# Design review: a minibinder against an EthD domain-containing protein

The binder covered a surface of helices and loops on an EthD domain-containing protein from Alphaproteobacteria. The helical part mixed charged and nonpolar side chains, and the loops came from near the N-terminus and from a proline-rich stretch later in the chain.

Target sequence: MLAFLYPSAPGHVFDVGHWKDVHLPLGLGLTDKHLGIRPRKILLFGPARGGDLQADSAPFAAMAAVVFDDREGAERLATLFEFEEAARRLSADFPNYTAGPPAILISEIKEVTDIDAMIERFYEGEVSKTT

Starting binder, 89 residues: SEEGRRAEAEKIKDMTLDEARQALTSLQVTVPGIQQWLADKQAELAAVPPGSRKARALRYMMASLREAIEATKEKIEVAEAAVREKEGQ

A model of the two together, with the target as the first chain:
């Protein structure tokens, strides 16, 4: 997975519509054109709110999670700005939706599917402590 | 550009006064944000081998960020005029 974390800034409203309908098709098209790769899935998160339910602030305004079958795809996408056309066109579009450039991270995806079993193991351990 | 100015004017046309003011504030915040981006990329370029592919990518990005600053300033001019017009109604 490659993630793009877009900064918050006081007074700036992240433009989700432009991001989804203009920037994303541009980025996908340039990725296919220059790298010959396509992500399996993209998850868009935004506009973000802070985890403090009493305050409506967030450390990031939005996030995109770009999912590939393996780490190689994510690492190749991270080289897109080495192509002049991609660097130029994507950078020129950033101000139309974000307050600043995204922070970029690459990570493996670790899926947790046995939630009920994990909770059951917790309660079994709690009984042992109280008896 | 004239095309960029017209697109910004069209975007603001149907906004309320409060929405237009928020749009103007968002644009105004973007200029120092892009200026900081440019400064960060200049620092990054200084730490990279001259003539490398990474140095070239940084220079392409820096050139585009300079143009984006000017384009954003044009949008601010359009948004300021639109807000003043809506305030006078």

At the start, the binder's second helix lay against target Gly11 to Val13 and the stretch from Phe94 to Pro101. Its third helix ran along the target's helical region from Phe81 to Asn96. However plausible, all the structures and binding effects here were computed, not measured.

## p.Thr30Glu

The predicted effect of p.Thr30Glu was negative, and the starting design remained the running best. Thr30, in the binder's second helix, had rested against target Pro95. With glutamate there, the binder could not be placed reliably. A longer, charged side chain may have been a poor neighbour for the nonpolar proline ring, but no dependable contacts were available to confirm this.

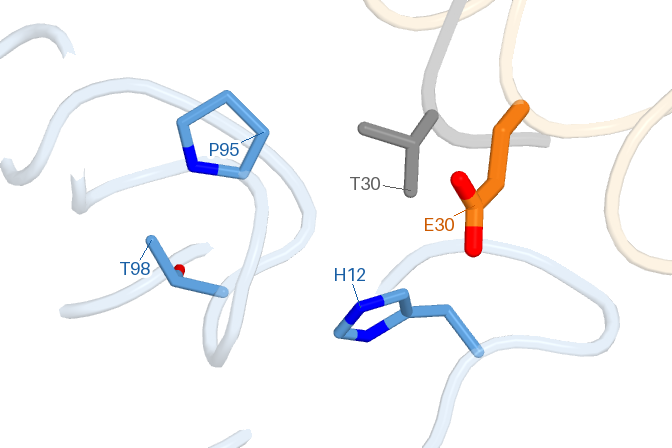
The p.Thr30Glu edit, with the old side chain in gray, the new one in orange, and target His12, Pro95 and Thr98 in blue. Each close-up shows one of several predicted models, with close polar atoms joined by dashes; the discussion ignores those that don't recur across predictions.

## p.Gln22Ile + p.Ala68Gly

With p.Gln22Ile + p.Ala68Gly, the design was far more likely to bind, by the model, and became the running best. In the second helix, binder Gln22 had hydrogen-bonded to the backbone of target Gly11 and leaned on Val13, whereas isoleucine only grazed them. In the third, glycine gave up most of the alanine's contact with target Pro95.

The gains appeared elsewhere: binder Ser26 met target Val13, binder Thr30 hydrogen-bonded to target His12, and binder Ser64 reached target Ser91. The helices may have settled more closely onto the surface, though neither edit could be credited alone.

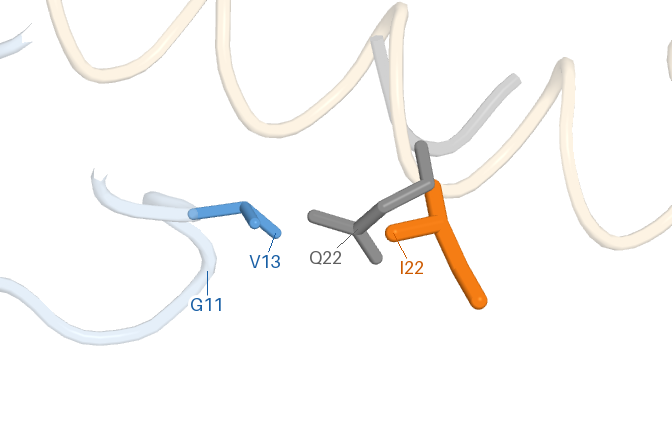
The p.Gln22Ile edit beside target Gly11 and Val13.

## p.Ile34Val + p.Met61Leu

The pair p.Ile34Val + p.Met61Leu had a strongly negative predicted effect and was dropped. Valine kept the second helix's contact with target Pro95. In the third helix, binder Met61 had fitted against target Phe81, Ser91 and Phe94, which leucine scarcely reached. The shorter, branched leucine was the likelier cause, although it was not tested separately.

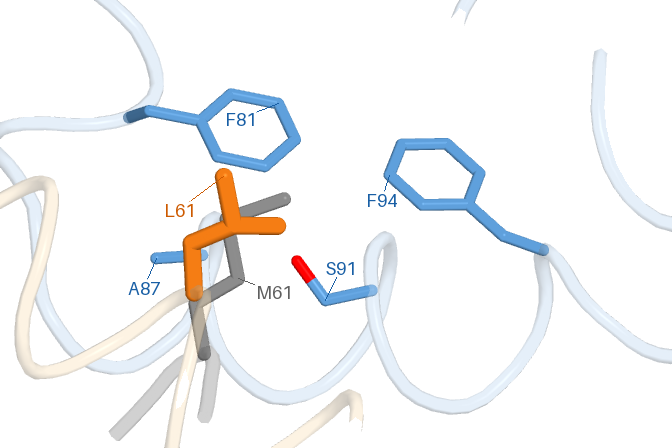
The p.Met61Leu edit among target Phe81, Ala87, Ser91 and Phe94.

## p.Ala57Gly + p.Tyr60Ala

The predicted effect of p.Ala57Gly + p.Tyr60Ala was positive, and both third-helix edits were carried forward. Binder position 57 exchanged packing against target Glu82 for glancing contact with Phe81, Glu84 and Ala87. Binder Ala60 kept the tyrosine's contact with target Glu84 and added Arg88, while binder Arg56 also came to rest on Glu84. Reduced bulk may have let the helix approach more closely, but each edit's share was unknown.

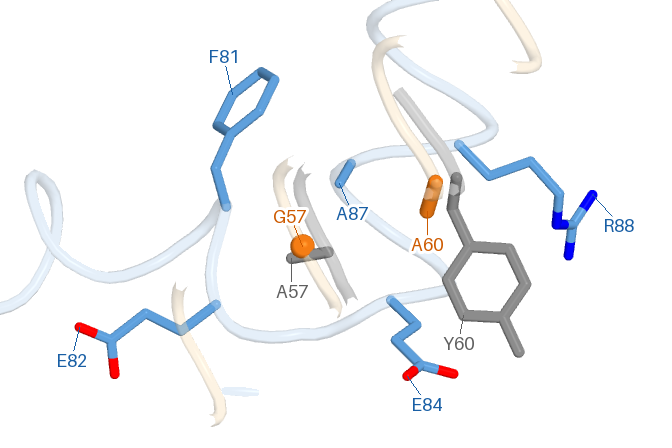
The p.Tyr60Ala and p.Ala57Gly edits with target Phe81, Glu82, Glu84, Ala87 and Arg88.

## p.Ser64Gly

By the model, p.Ser64Gly made the design more likely to bind, and the edit joined the running best. This third-helix serine had hydrogen-bonded to the backbone of target Arg88 and pressed against Arg88, Ser91 and Ala92. Glycine only brushed them.

Meanwhile, binder Glu67 formed a salt bridge with target Arg88, binder Leu65 met target Ser91, and binder Ile34 reached target Ala99. Binder Trp37 lost target Thr98, and binder Met61 lost target Ser91 and Phe94. Glycine usually destabilizes a helix, so the room it left here presumably allowed a better overall fit.

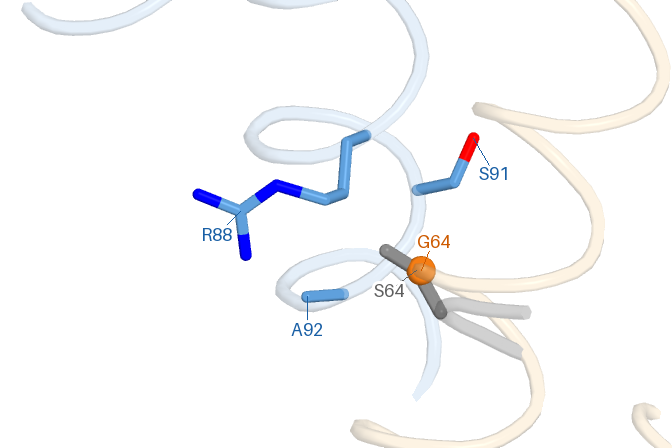
The p.Ser64Gly edit facing target Arg88, Ser91 and Ala92.

## p.Arg53Asn + p.Ala60Met

The predicted effect of p.Arg53Asn + p.Ala60Met was neutral, so the running best stood. In the third helix, asparagine packed against target Glu82, which arginine had hardly reached. Methionine kept target Glu84 and extended to Arg88. Extra contact with these flexible, charged side chains apparently counted for little.

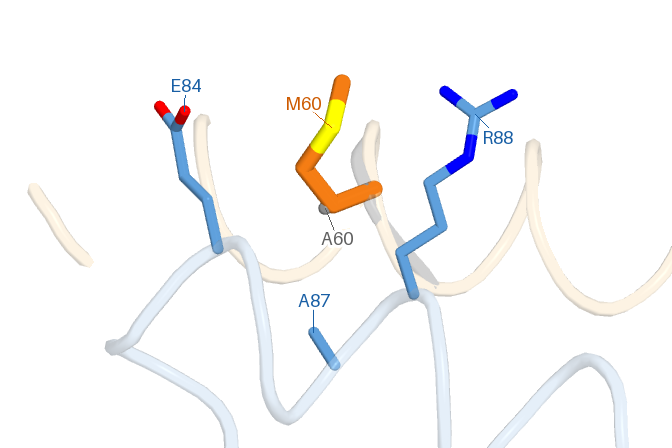
The p.Ala60Met edit near target Glu84, Ala87 and Arg88.

## p.Arg53Glu + p.Arg56Glu

After p.Arg53Glu + p.Arg56Glu, the design was about as likely to bind, by the model, and neither edit was kept. Binder Glu53 put a negative charge near target Glu82, and binder position 56 lost its packing and salt bridge with target Glu84. Both changes looked unfavorable, so the contacts did not explain the result. Water may have screened the charges at this end of the interface.

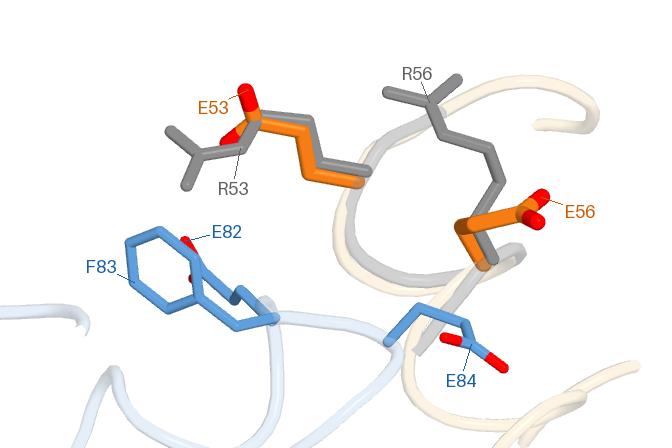
The p.Arg53Glu and p.Arg56Glu edits opposite target Glu82, Phe83 and Glu84.

## p.Ile22Ala + p.Glu67Asp

Predicted binding was essentially unchanged by p.Ile22Ala + p.Glu67Asp, and the pair was set aside. Binder Ile22 had little contact to lose, and alanine still skimmed target Gly11. Aspartate preserved the salt bridge with target Arg88, against which binder Ala63 now packed as well. Either acidic side chain seemed long enough to reach the flexible arginine.

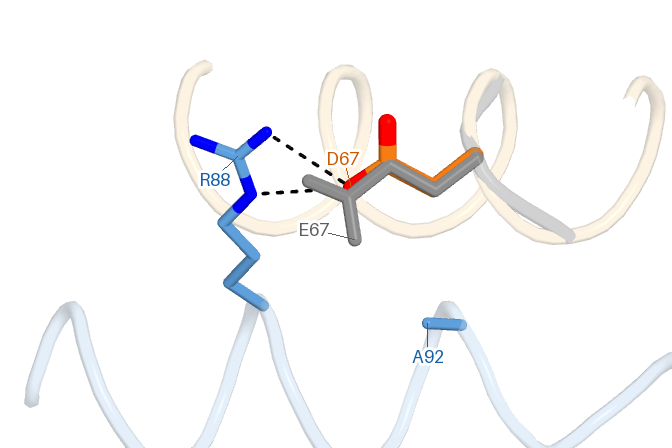
The p.Glu67Asp edit with target Arg88 and Ala92.

## p.Thr25Ser

The edit p.Thr25Ser had a neutral predicted effect and was not retained. Removing a methyl group from this second-helix residue reduced its packing against target Gly11 to a faint touch. That contact therefore appeared to contribute little.

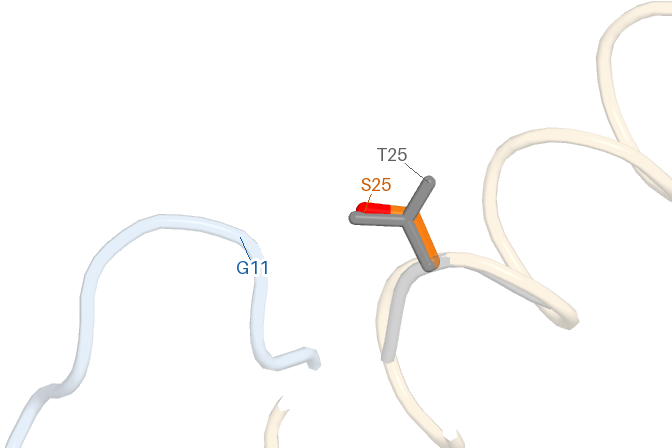
The p.Thr25Ser edit next to target Gly11.

## p.Ile22Glu + p.Ser26Asn

The model left p.Ile22Glu + p.Ser26Asn about level with the running best, which stayed in place. Binder Glu22 made no lasting contact. Binder Asn26 lost the serine's backbone hydrogen bond with target Gly11 and its packing against Val13, but still met His12 and hydrogen-bonded to the Val13 backbone. Another small polar residue may have preserved enough of the hold on this loop.

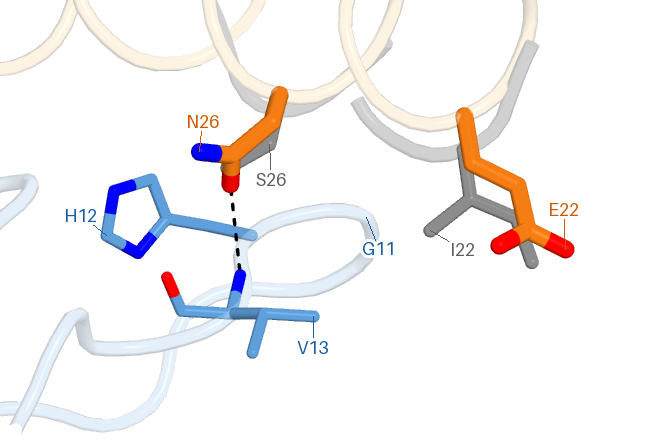
The p.Ser26Asn and p.Ile22Glu edits along target Gly11, His12 and Val13.

## p.Arg56Gln + p.Leu65Arg

The design with p.Arg56Gln + p.Leu65Arg was far less likely to bind, by the model, and was discarded. Glutamine lost the link to target Glu84, although a similar loss had been tolerated earlier. Where binder Leu65 had simply rested on target Ser91, arginine also hydrogen-bonded to its backbone and reached Phe94 and Pro101.

The second helix, however, lost hydrogen bonds to target Gly11 and His12 and its contact with Ala99. A long, charged side chain in this largely nonpolar spot may have displaced that helix, though the pair did not isolate the cause.

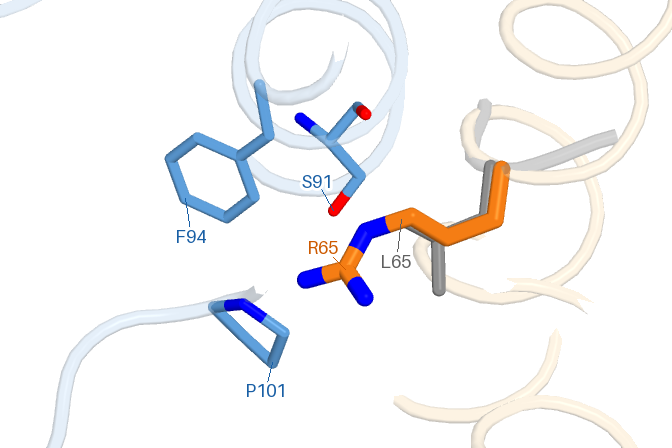
The p.Leu65Arg edit among target Ser91, Phe94 and Pro101.

## p.Ile22Met + p.Gly57Tyr

For p.Ile22Met + p.Gly57Tyr, the predicted effect was neutral, and the running best was unchanged. Methionine only grazed target Gly11. Tyrosine lay against target Phe81 and Glu82, while binder Arg56 stopped packing against target Glu84. There was evidently room for a ring at position 57, and the gains and losses may have cancelled.

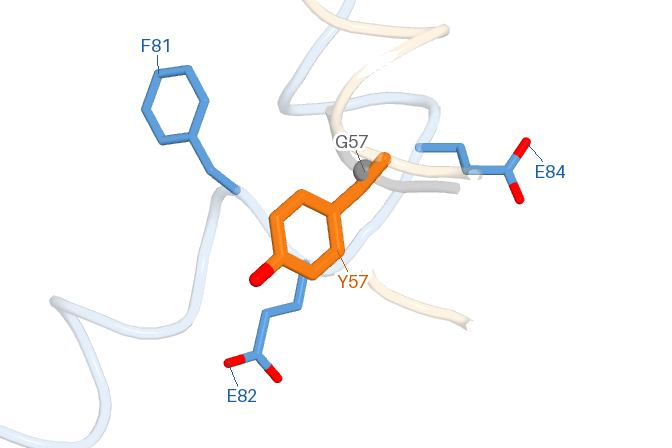
The p.Gly57Tyr edit beside target Phe81, Glu82 and Glu84.

## p.Leu65Ala + p.Gly68Gln

A strongly negative predicted effect followed p.Leu65Ala + p.Gly68Gln, and both edits were dropped. Binder Leu65 had contacted target Ser91, and binder Gly68 had sat lightly over target Ala92 and Pro95. No trustworthy arrangement of the new complex emerged. Lost leucine packing, crowding by glutamine, or both could have been responsible.

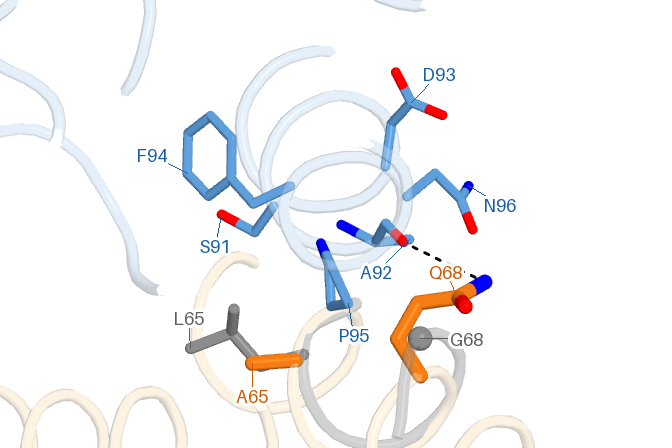
The p.Gly68Gln and p.Leu65Ala edits with target Ser91 through Asn96.

## p.Ala60Gln + p.Gly64His

By the model, p.Ala60Gln + p.Gly64His left the design far less likely to bind, and it went no further. Binder Ala60 had rested on target Glu84, with binder Gly64 just touching target Arg88, Ser91 and Ala92. The edited binder's position was too uncertain to assign contacts. Since position 60 had accepted methionine and position 64 had benefited from shrinking, crowding by histidine was the more plausible, though unproven, explanation.

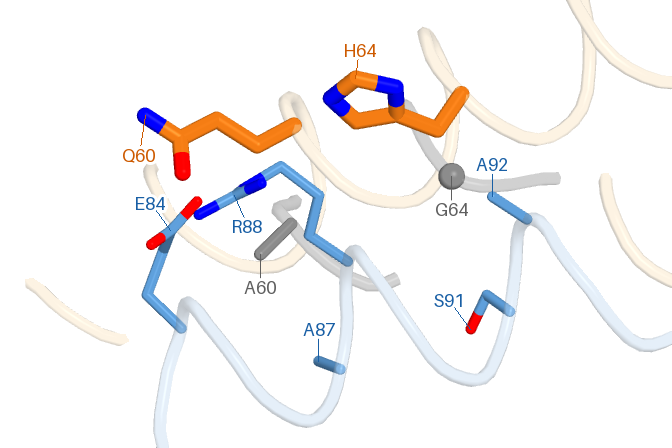
The p.Ala60Gln and p.Gly64His edits facing target Glu84, Ala87, Arg88, Ser91 and Ala92.

## p.Gly57Ala + p.Ala60Trp

The pair p.Gly57Ala + p.Ala60Trp made no appreciable difference to predicted binding and was not kept. Alanine, like glycine, only skimmed target Phe81, Glu82 and Ala87. Tryptophan spread across target Glu82, Phe83 and Glu84, while binder Arg56 lost both its packing and its salt bridge with Glu84. The large ring seemed to trade one set of contacts for another.

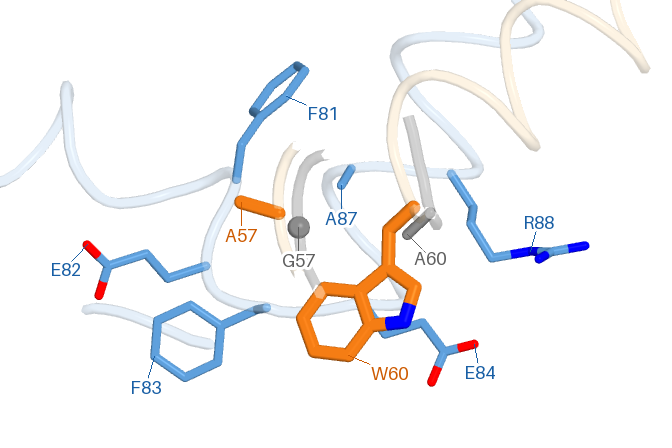
The p.Ala60Trp and p.Gly57Ala edits with target Phe81 through Glu84, Ala87 and Arg88.

## p.Ile34Val + p.Ala82Val

The predicted effect of p.Ile34Val + p.Ala82Val was neutral, leaving the running best as it was. Binder Val34 kept target Pro95 but lost Ala99, and binder position 82, in the third helix, remained out of steady contact. Binder Trp37 regained target Thr98, and binder Met61 regained target Ser91. This tolerance of valine pointed again to p.Met61Leu as the source of the earlier decline, although the surrounding sequence had since changed.

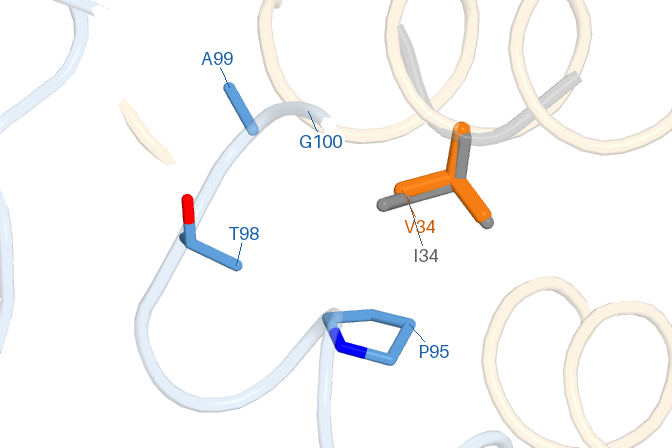
The p.Ile34Val edit near target Pro95, Thr98, Ala99 and Gly100.

## p.Leu65Lys

On its own, p.Leu65Lys had a strongly negative predicted effect and was rejected. Lysine kept the leucine's contact with target Ser91 and added Phe94, and binder Glu67 gained packing against target Arg88. Yet binder Ser26 lost its backbone hydrogen bond with target Gly11 and its packing against Val13, and binder Thr30 lost its hydrogen bond to target His12. As with arginine, a long, positively charged residue here appeared to loosen the second helix from the target's N-terminal loop.

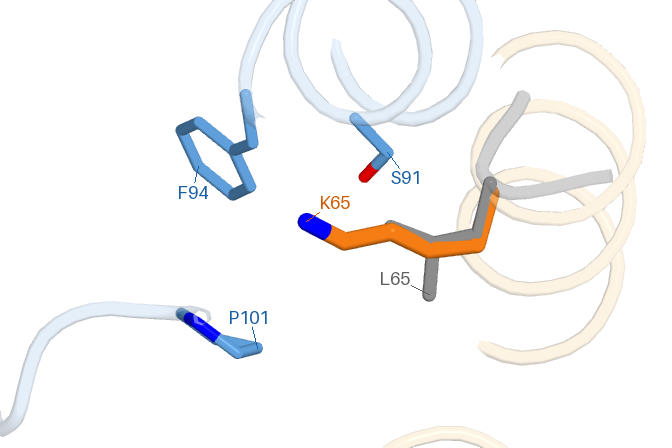
The p.Leu65Lys edit with target Ser91, Phe94 and Pro101.

## p.Gln22Ile + p.Ala57Gly + p.Tyr60Ala + p.Ser64Gly + p.Ala68Gly

The best design overall carried these five edits. By the model, it was far more likely to bind than the start, and its interface was predicted with confidence.

Final sequence: SEEGRRAEAEKIKDMTLDEARIALTSLQVTVPGIQQWLADKQAELAAVPPGSRKARGLRAMMAGLREGIEATKEKIEVAEAAVREKEGQ

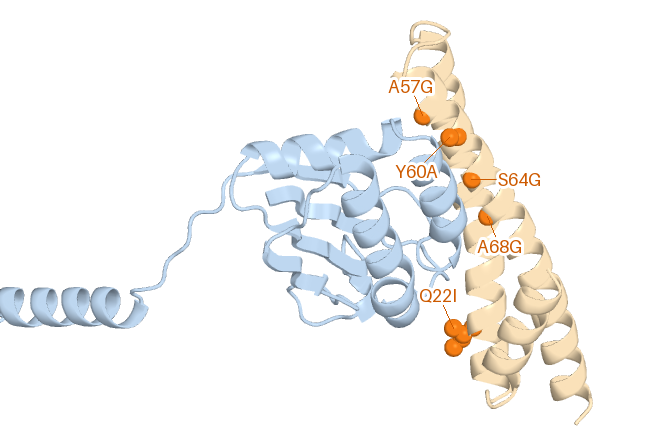
The whole final complex, with the target in pale blue, the binder in pale orange, and side chains that differ from the start as orange spheres.

The predictions favored a third helix with very little bulk opposite the target's Arg88 to Pro95 stretch. The evidence was direct for glycine at binder position 64 and came only from paired edits for glycine at 68. Beside these, they favored nonpolar side chains, with methionine at 61 against target Phe81 and leucine at 65 against target Ser91. Either acidic residue at 67 paired with target Arg88.

On the second helix, the favored design held the target's Gly11 to Val13 loop through small polar residues at 26 and 30, and covered target Pro95 with a branched nonpolar residue at 34. Binder Trp37 lay against target Phe94 and Gly100 to Pro102, binder Lys75 hydrogen-bonded to target Asn96, and binder Lys11 formed a salt bridge with target Asp15, but no edit tested these three.

Binder positions 22, 25, 53, 56, 57 and 60 each accepted substitutions with little predicted change. The predictions argued against glutamate at 30 and positive charge at 65, and, less certainly because the edits were paired, against leucine at 61, alanine at 65 and bulky side chains at 64 or 68.